The starting design is an antibody Fv modelled against a DUF2508 family protein from unclassified Lachnospiraceae, possibly just one domain of it.

Target: MIFSSRGKKEQALPCFQNDVRAELTELKQRMNEAYARLDYTTDPMLIDSCIYEINATSLRYEYLLGQLKKL

Starting design: VH: EVQLVESGGALVQPGRSLRLSCAASGFLLEFYSMHWVRQAPGKGLEWVSGIIAPGTYTGYADSVKGRFTISRDNAKNSLYLQVNSLRAEDTALYYCVKATLKVASPGSPFDLIDYWGQGTLVTVSS VL: DIVMTQFPLSLPVTPGEPASISCRSSQSLLYSYKGSLLDWYLQKPGQSPQLLIYLVSNRFSGVPDRFSGSGSGTDFTLKISRVEAEDVGVYYCMQGLSDPTFGQGTRLEIK

Backbone model:
């Protein structure tokens, strides 16, 4: 259905937007949990692991948020 | 695509108050430490205040302590600086700045100030 | 507060020649046995400051190789191996060990 796809591809992806919104919610929860772990973590390797997790999760969040704004 | 847009600067008389705002886009402000840094005309940079991610811990330079209040509104993705009892020496361009948490060495967190807004000008003059 | 002092305050340079800017802190900036919390910023004319170097010697994304940083403890140096016209502006060092404080700035100008 090339004609309908061409005219409605972005609008015909409400499940894609719902999937992205669900992932954004999950990523925000992961961010909060990682910060909470950082508050009580004392092992240097685990501190670094928390910081890297925070950075990676933030980048993923920002990427997906940017993808939604382009729609 | 990190953007920081400051507003609320104005020409005011001494003793007056202003609320400076910083609208953030391209990132969630609540996950980063944020600061205000000011620059008096023709002068250098002076840190004014900061708010530490993810909590509400705040800090102030001695020159503004008790007069300025930093805050953020995560729903609006915005940072604020309430500036009260303004003095002539508060005249400056006020920058909103973002800091990213990094590993400085094993087990050593470090907040890196990596992005600056364009600034909003506060002029305090009689 | 930790006082940051820069030398020189004004640095006229011929294009293509090296430049060196010194920064001294009133207290050690060591956070570990080998790392110091010292960053460098450039403010080009009419622009906001931008990050150049963090943790003494790490170039931020997009910063040319001609910029390098060195030092430890209380004494730090920013070097430009070959000054270009676009390098004009005011350079600031900043300590991140406590509430941030900046040096007075070094104005780099083309002769």
């Amino acid at each position: 259905m090339i004609f309908s796809s061409r005219g409605k591809k972005e609008q015909a992806l409400p499940c894609f937007q719902n999937d992205v919104r669900a992932e954004l919610t999950e990523l925000k929860q992961r961010m909060n949990e990682a910060y909470a772990r950082l508050d009580y973590t004392t092992d240097p390797m685990l501190i670094d692991s928390c910081i890297y997790e925070i950075n990676a999760t933030s980048l993923r969040y920002e990427y997906l948020l940017g993808q939604l704004k382009k729609l | 695509e990190v953007q920081l847009v400051e507003s609320g600067g104005a020409l005011v008389q001494p003793g007056r108050s202003l609320r400076l705002s910083c609208a953030a886009s391209g990132f969630l402000l609540e996950f980063y430490s944020m600061h205000w840094v000011r620059q008096a005309p023709g002068k250098g940079l002076e840190w004014v205040s900061g708010i530490i991610a993810p909590g509400t811990y705040t800090g102030y330079a001695d020159s503004v302590k008790g007069r300025f209040t930093i805050s953020r509104d995560n729903a609006k993705n915005s940072l604020y600086l309430q500036v009260n009892s303004l003095r002539a020496e508060d005249t400056a361009l006020y920058y909103c700045v973002k800091a990213t948490l990094k590993v400085a060495s094993p087990g050593s967190p470090f907040d890196l100030i990596d992005y600056w807004g364009q600034g909003t000008l506060v002029t305090v003059s009689s | 507060d930790i006082v940051m002092t820069q030398f020189p305050l004004s640095l006229p340079v011929t294009p293509g020649e090296p430049a060196s800017i010194s920064c001294r802190s009133s207290q050690s900036l060591l956070y570990s046995y080998k790392g110091s919390l010292l960053d460098w910023y450039l403010q080009k004319p009419g622009q906001s400051p931008q990050l150049l170097i963090y943790l003494v010697s790490n170039r931020f994304s997009g910063v040319p190789d001609r910029f390098s940083g060195s030092g430890s403890g209380t004494d730090f140096t920013l070097k430009i191996s070959r000054v270009e016209a676009e390098d004009v502006g005011v350079y600031y060092c900043m300590q991140g060990l406590s509430d941030p404080t900046f040096g007075q700035g070094t104005r780099l100008e083309i002769k």

Numbering is sequential along each chain, and heavy and light denote the binder's chains. The heavy loops lie across a helical surface: CDR-H1 meets target K28, M31, Y35, Y61 and E62, CDR-H2 rests on Y35, and CDR-H3 covers D48, I51, Y52 and N55. Every structure and binding verdict here comes from computation, not experiment. Each mutant is made from the running best, initially this design.

## Mutant 1

Heavy F27 and L28 touch target E62 and Y61 respectively, while heavy S105 and S108 graze target D48. Are heavy F27I, L28R, S105N and S108R likely to make the binder stickier?

No, likely less sticky. Those contacts persist, and heavy F31 and A53 gain packing against target Y61 and Y35. However, heavy R28 sits near target K28, and repulsion between their positive charges may contribute to the loss.

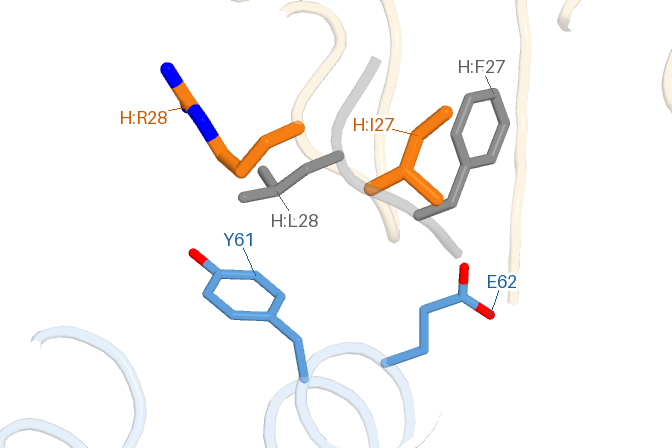
Heavy L28R and F27I beside target Y61 and E62, with old side chains gray, new ones orange and target residues blue. Here and below, any dashes link polar atoms that lie close in one sampled model; the text goes by what most predictions agree on, which may be fewer bonds.

## Mutant 2

Heavy F27 lies against target E62, and heavy A53 brushes target Y35. Should heavy F27P with A53F be considered a downgrade from the running best?

Yes, a predicted downgrade. No reliable pose emerges to explain it, though proline could distort CDR-H1 or phenylalanine could crowd target Y35.

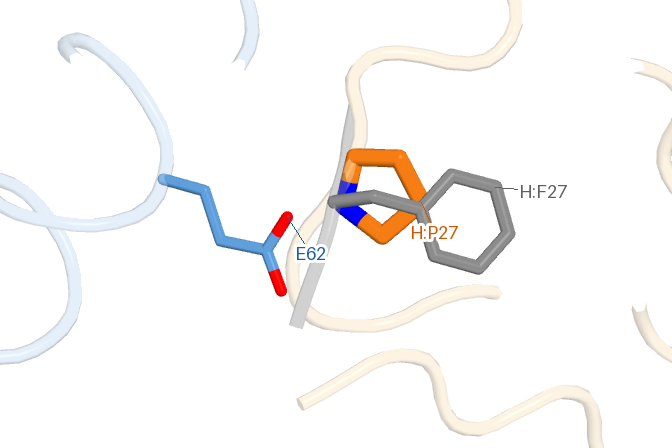
Heavy F27P beside target E62.

## Mutant 3

Heavy L101 and P109 both press on target I51, and the L101 backbone hydrogen-bonds to target N55. How's binding affected by heavy L101S and P109G?

Very negatively, the prediction says. The pose is uncertain, but shrinking both side chains plausibly strips nonpolar cover from target I51.

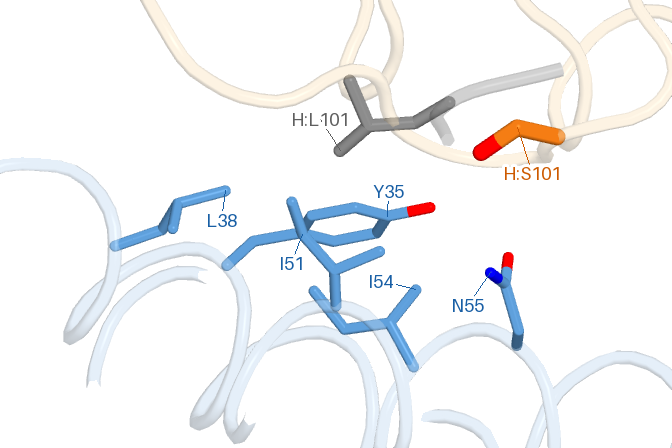
Heavy L101S among target Y35, L38, I51, I54 and N55.

## Mutant 4

Heavy V103 nestles against target D48, I51 and Y52, and the heavy G107 backbone hydrogen-bonds to that aspartate. Are heavy V103P and G107A likely to make the binder stickier?

No, likely far less sticky. The new contacts are unresolved. Both swaps restrict the backbone, which may disfavor the loop shape that reaches target D48.

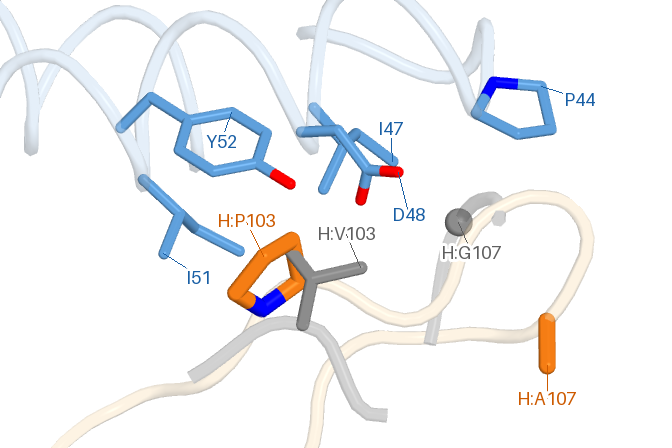
Heavy V103P and G107A near target P44, I47, D48, I51 and Y52.

## Mutant 5

Heavy P54 rests on target Y35, while heavy L101 engages target I51 and N55. Is heavy P54R with L101Q a downgrade?

Yes, a large computed downgrade. The model cannot place this mutant confidently. Polar glutamine may suit target I51 poorly, though the arginine could share the blame.

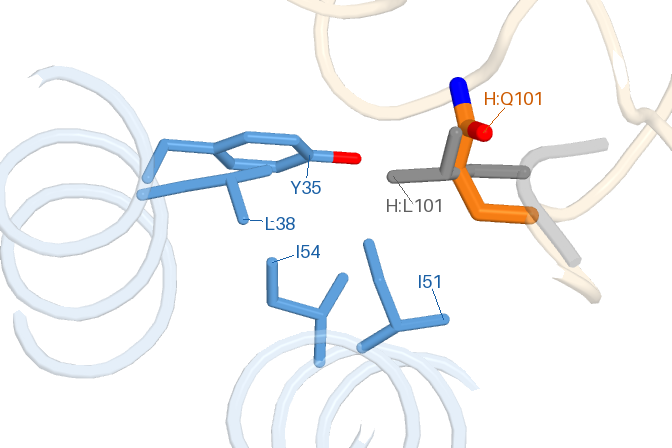
Heavy L101Q among target Y35, L38, I51 and I54.

## Mutant 6

Heavy T100 skims target N55, and heavy G107 makes its backbone bond to target D48. How's binding affected by heavy T100H and G107N?

Predicted binding falls sharply. With no dependable pose, one can only suggest that the larger side chains disturb the fit of CDR-H3.

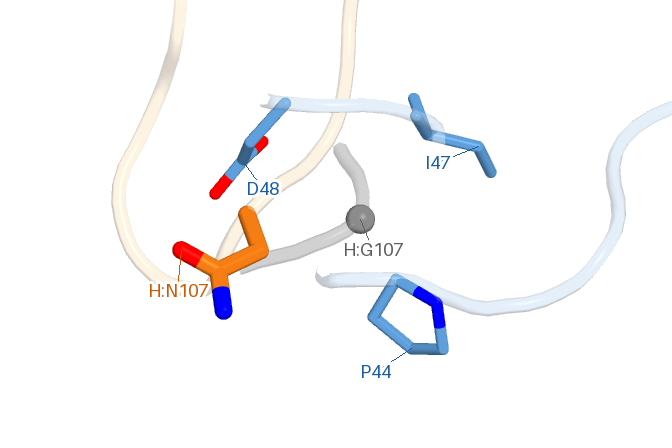
Heavy G107N near target P44, I47 and D48.

## Mutant 7

Heavy L28 touches target Y61, and heavy F31 spans target K28, M31 and Y35. Heavy P54 also meets Y35, while heavy P106 grazes target P44 and D48. Are heavy L28F, F31K, P54L and P106V likely to add stickiness?

No, the binder is likely much less sticky. Its placement is unclear. One suspect among the four is F31K, which trades a well-packed ring for a positive charge near target K28.

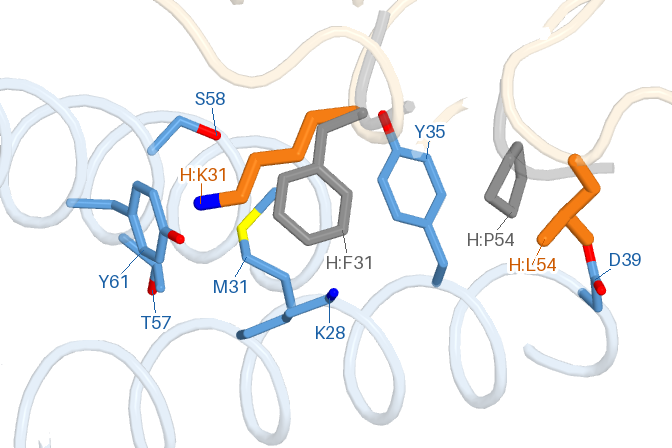
Heavy F31K and P54L, laid onto the earlier design's pose, with target residues including K28, M31, Y35 and D39.

## Mutant 8

Heavy V103 contacts target D48, I51 and Y52, and heavy P109 shares I51. Should heavy V103F with P109S count as a downgrade?

Yes, a steep one in the model. The geometry is unsettled, but phenylalanine may be too bulky here, and serine offers target I51 little nonpolar surface.

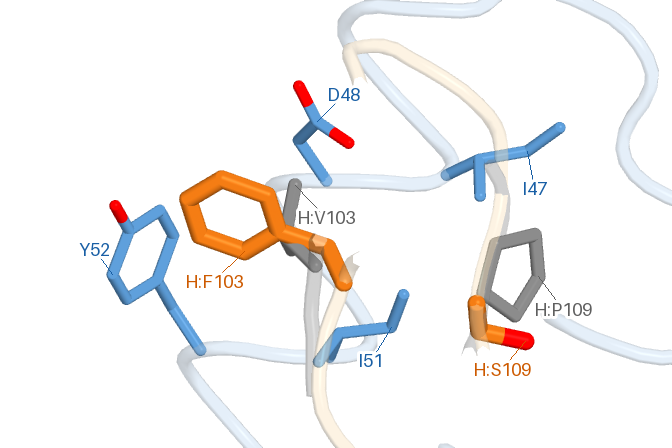
Heavy V103F and P109S near target I47, D48, I51 and Y52.

## Mutant 9

Heavy F31 lies across target K28, M31 and Y35, with a backbone hydrogen bond to the last, and heavy P109 touches target I51. What do heavy F31M and P109L do to binding?

They are expected to weaken it greatly. No trustworthy pose results. Both replacements are hydrophobic, which suggests that shape or rigidity matters at one or both positions.

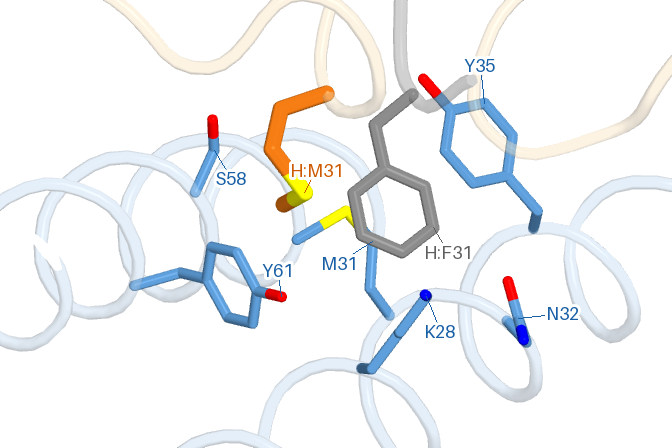
Heavy F31M among target K28, M31, N32, Y35, S58 and Y61.

## Mutant 10

Heavy P54 leans on target Y35, and heavy P106 just reaches target P44 and D48. Are heavy P54K and P106R likely to make the binder stickier?

Yes, likely stickier, and this becomes the running best. Heavy K54 keeps the Y35 contact and hydrogen-bonds to target N32, heavy R106 lies along target P44 and M45, and heavy A53 settles against Y35. Lysine and arginine have long stems that can pack while their tips stay free for polar partners, so either swap may help.

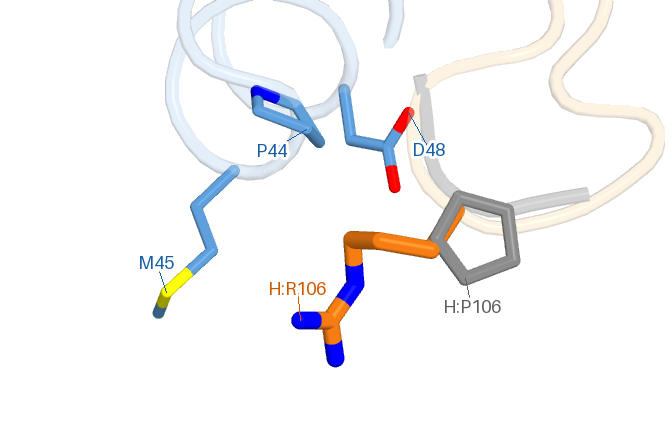
Heavy P106R beside target P44, M45 and D48.

## Mutant 11

In the running best, heavy Y32 hydrogen-bonds to target S58 and E62, and heavy Y57 has no stable target contact. Heavy V103 meets target D48, I51 and Y52, and heavy S108 brushes D48. Are heavy Y32F, Y57D, V103I and S108Y together a downgrade?

No, a predicted upgrade, and all four carry forward. Heavy F32 loses both hydrogen bonds, D57 stays out of contact, Y108 remains marginal, and I103 keeps valine's partners. Isoleucine may fill the space better, but the contacts do not clearly explain the gain.

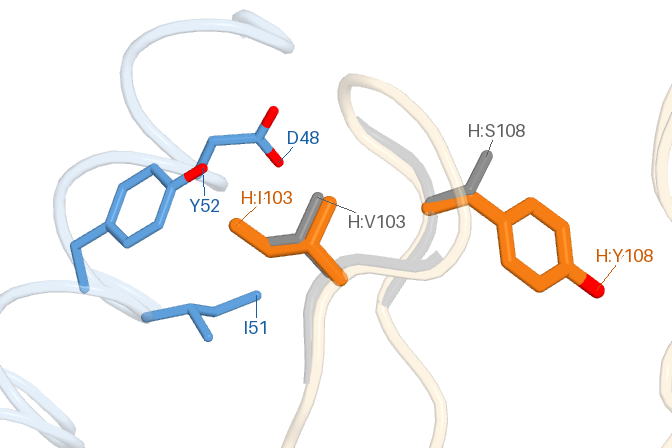
Heavy V103I and S108Y near target D48, I51 and Y52.

## Mutant 12

Heavy I103 sits against target D48, I51 and Y52, and heavy R106 against target P44 and M45. How's binding affected by heavy I103T and R106A?

It isn't, really, as modelled, so the running best stands. Heavy T103 keeps its packing and adds a hydrogen bond to target D48. Heavy A106 makes only glancing contact, and heavy P109 slips off target I51. The gain and losses may cancel.

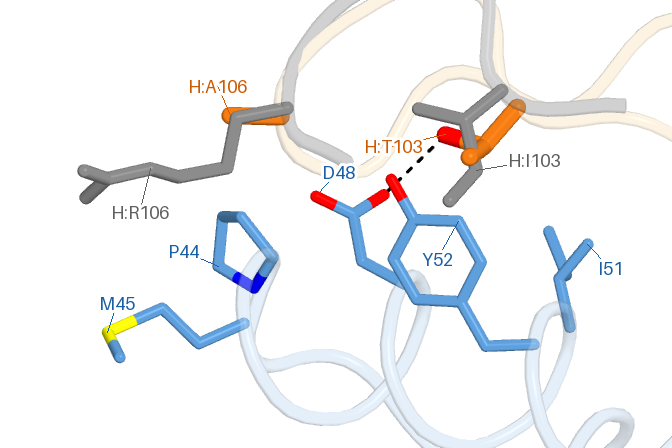
Heavy I103T and R106A near target P44, M45, D48, I51 and Y52.

## Mutant 13

Heavy I103 touches target D48, I51 and Y52, while the heavy G107 backbone bonds to D48. Are heavy I103F and G107N likely to make the binder stickier?

No, likely far less sticky. The pose is too uncertain to read. Both replacement residues appear in earlier losing pairs, which fits crowding, although neither is tested alone.

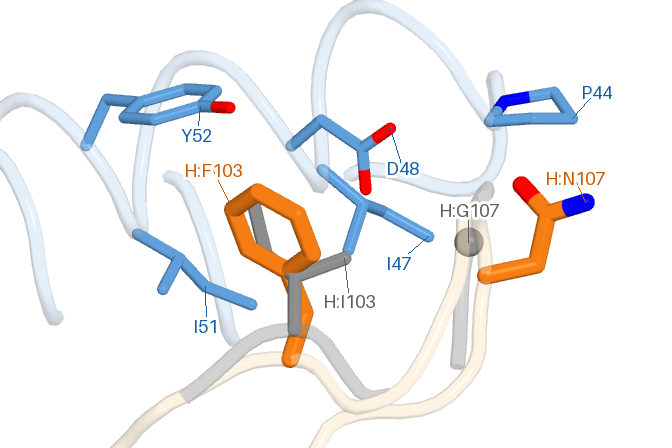
Heavy I103F and G107N near target P44, I47, D48, I51 and Y52.

## Mutant 14

Neither heavy G55 nor light G35 touches the target consistently. Should heavy G55K with light G35A be considered a downgrade?

No, a computed upgrade, and both swaps join the running best. Heavy K55 forms a salt bridge with target D39, while light A35 still lacks a steady contact. The charge pair is the likelier cause, though an indirect effect of the alanine remains possible.

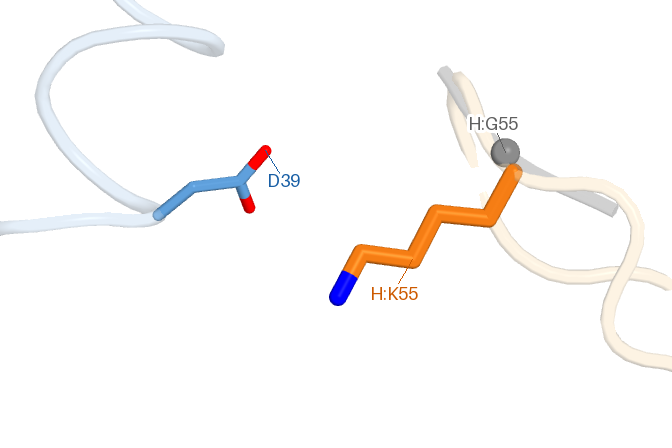
Heavy G55K beside target D39.

## Mutant 15

Heavy F32 grazes target S58, and heavy G107 holds target D48 through its backbone. How's binding affected by heavy F32W and G107L?

Negatively, by a wide predicted margin. Heavy W32 packs against target I54 and S58, heavy L107 against target P44, and heavy F27 against target E62. Yet the backbone bond to D48 disappears, and heavy R106 loses P44. These losses probably outweigh the added packing.

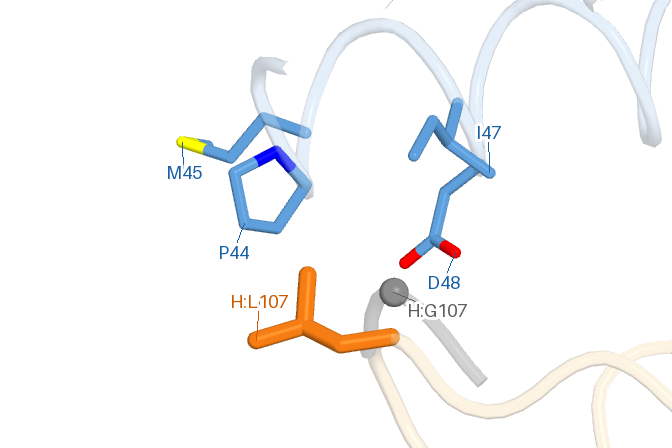
Heavy G107L near target P44, M45, I47 and D48.

## The resulting design

The best design overall is mutant 14: VH: EVQLVESGGALVQPGRSLRLSCAASGFLLEFFSMHWVRQAPGKGLEWVSGIIAKKTDTGYADSVKGRFTISRDNAKNSLYLQVNSLRAEDTALYYCVKATLKIASRGYPFDLIDYWGQGTLVTVSS VL: DIVMTQFPLSLPVTPGEPASISCRSSQSLLYSYKASLLDWYLQKPGQSPQLLIYLVSNRFSGVPDRFSGSGSGTDFTLKISRVEAEDVGVYYCMQGLSDPTFGQGTRLEIK

It carries heavy Y32F, P54K, G55K, Y57D, V103I, P106R and S108Y, plus light G35A. It is predicted to bind far better than the start, with a confidently modelled interface.

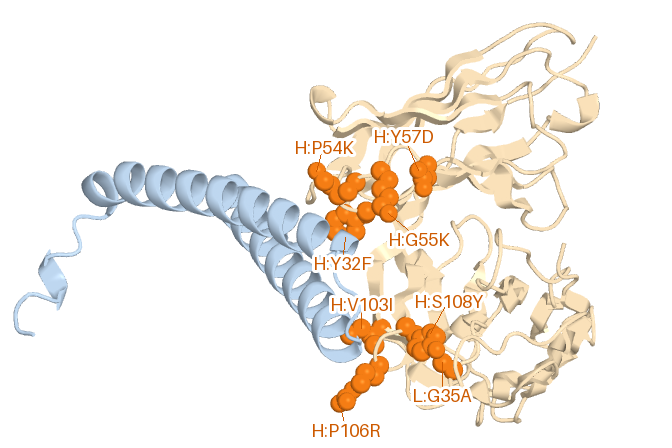
The final complex, with the target pale blue, the binder pale orange and side chains that differ from the start as orange spheres.

The predictions favor a snug nonpolar core supplied by the heavy chain: aromatic F31 against target M31 and Y35, and L101, P109 and a compact branched residue at 103 around target I51. They also favor glycine at heavy 107, whose backbone bonds to target D48.

Around that core, the favored design matches charges, pairing heavy E30 with target K28 and heavy K55 with target D39. Long side chains at heavy 54 and 106 reach target N32 and the P44–M45 patch respectively.

The predictions discourage replacing heavy F31, G107 or P109, putting polar residues at heavy 101 or phenylalanine at heavy 103, and bringing positive charge near target K28. Because every mutant combines swaps, each of these single-position lessons remains an inference.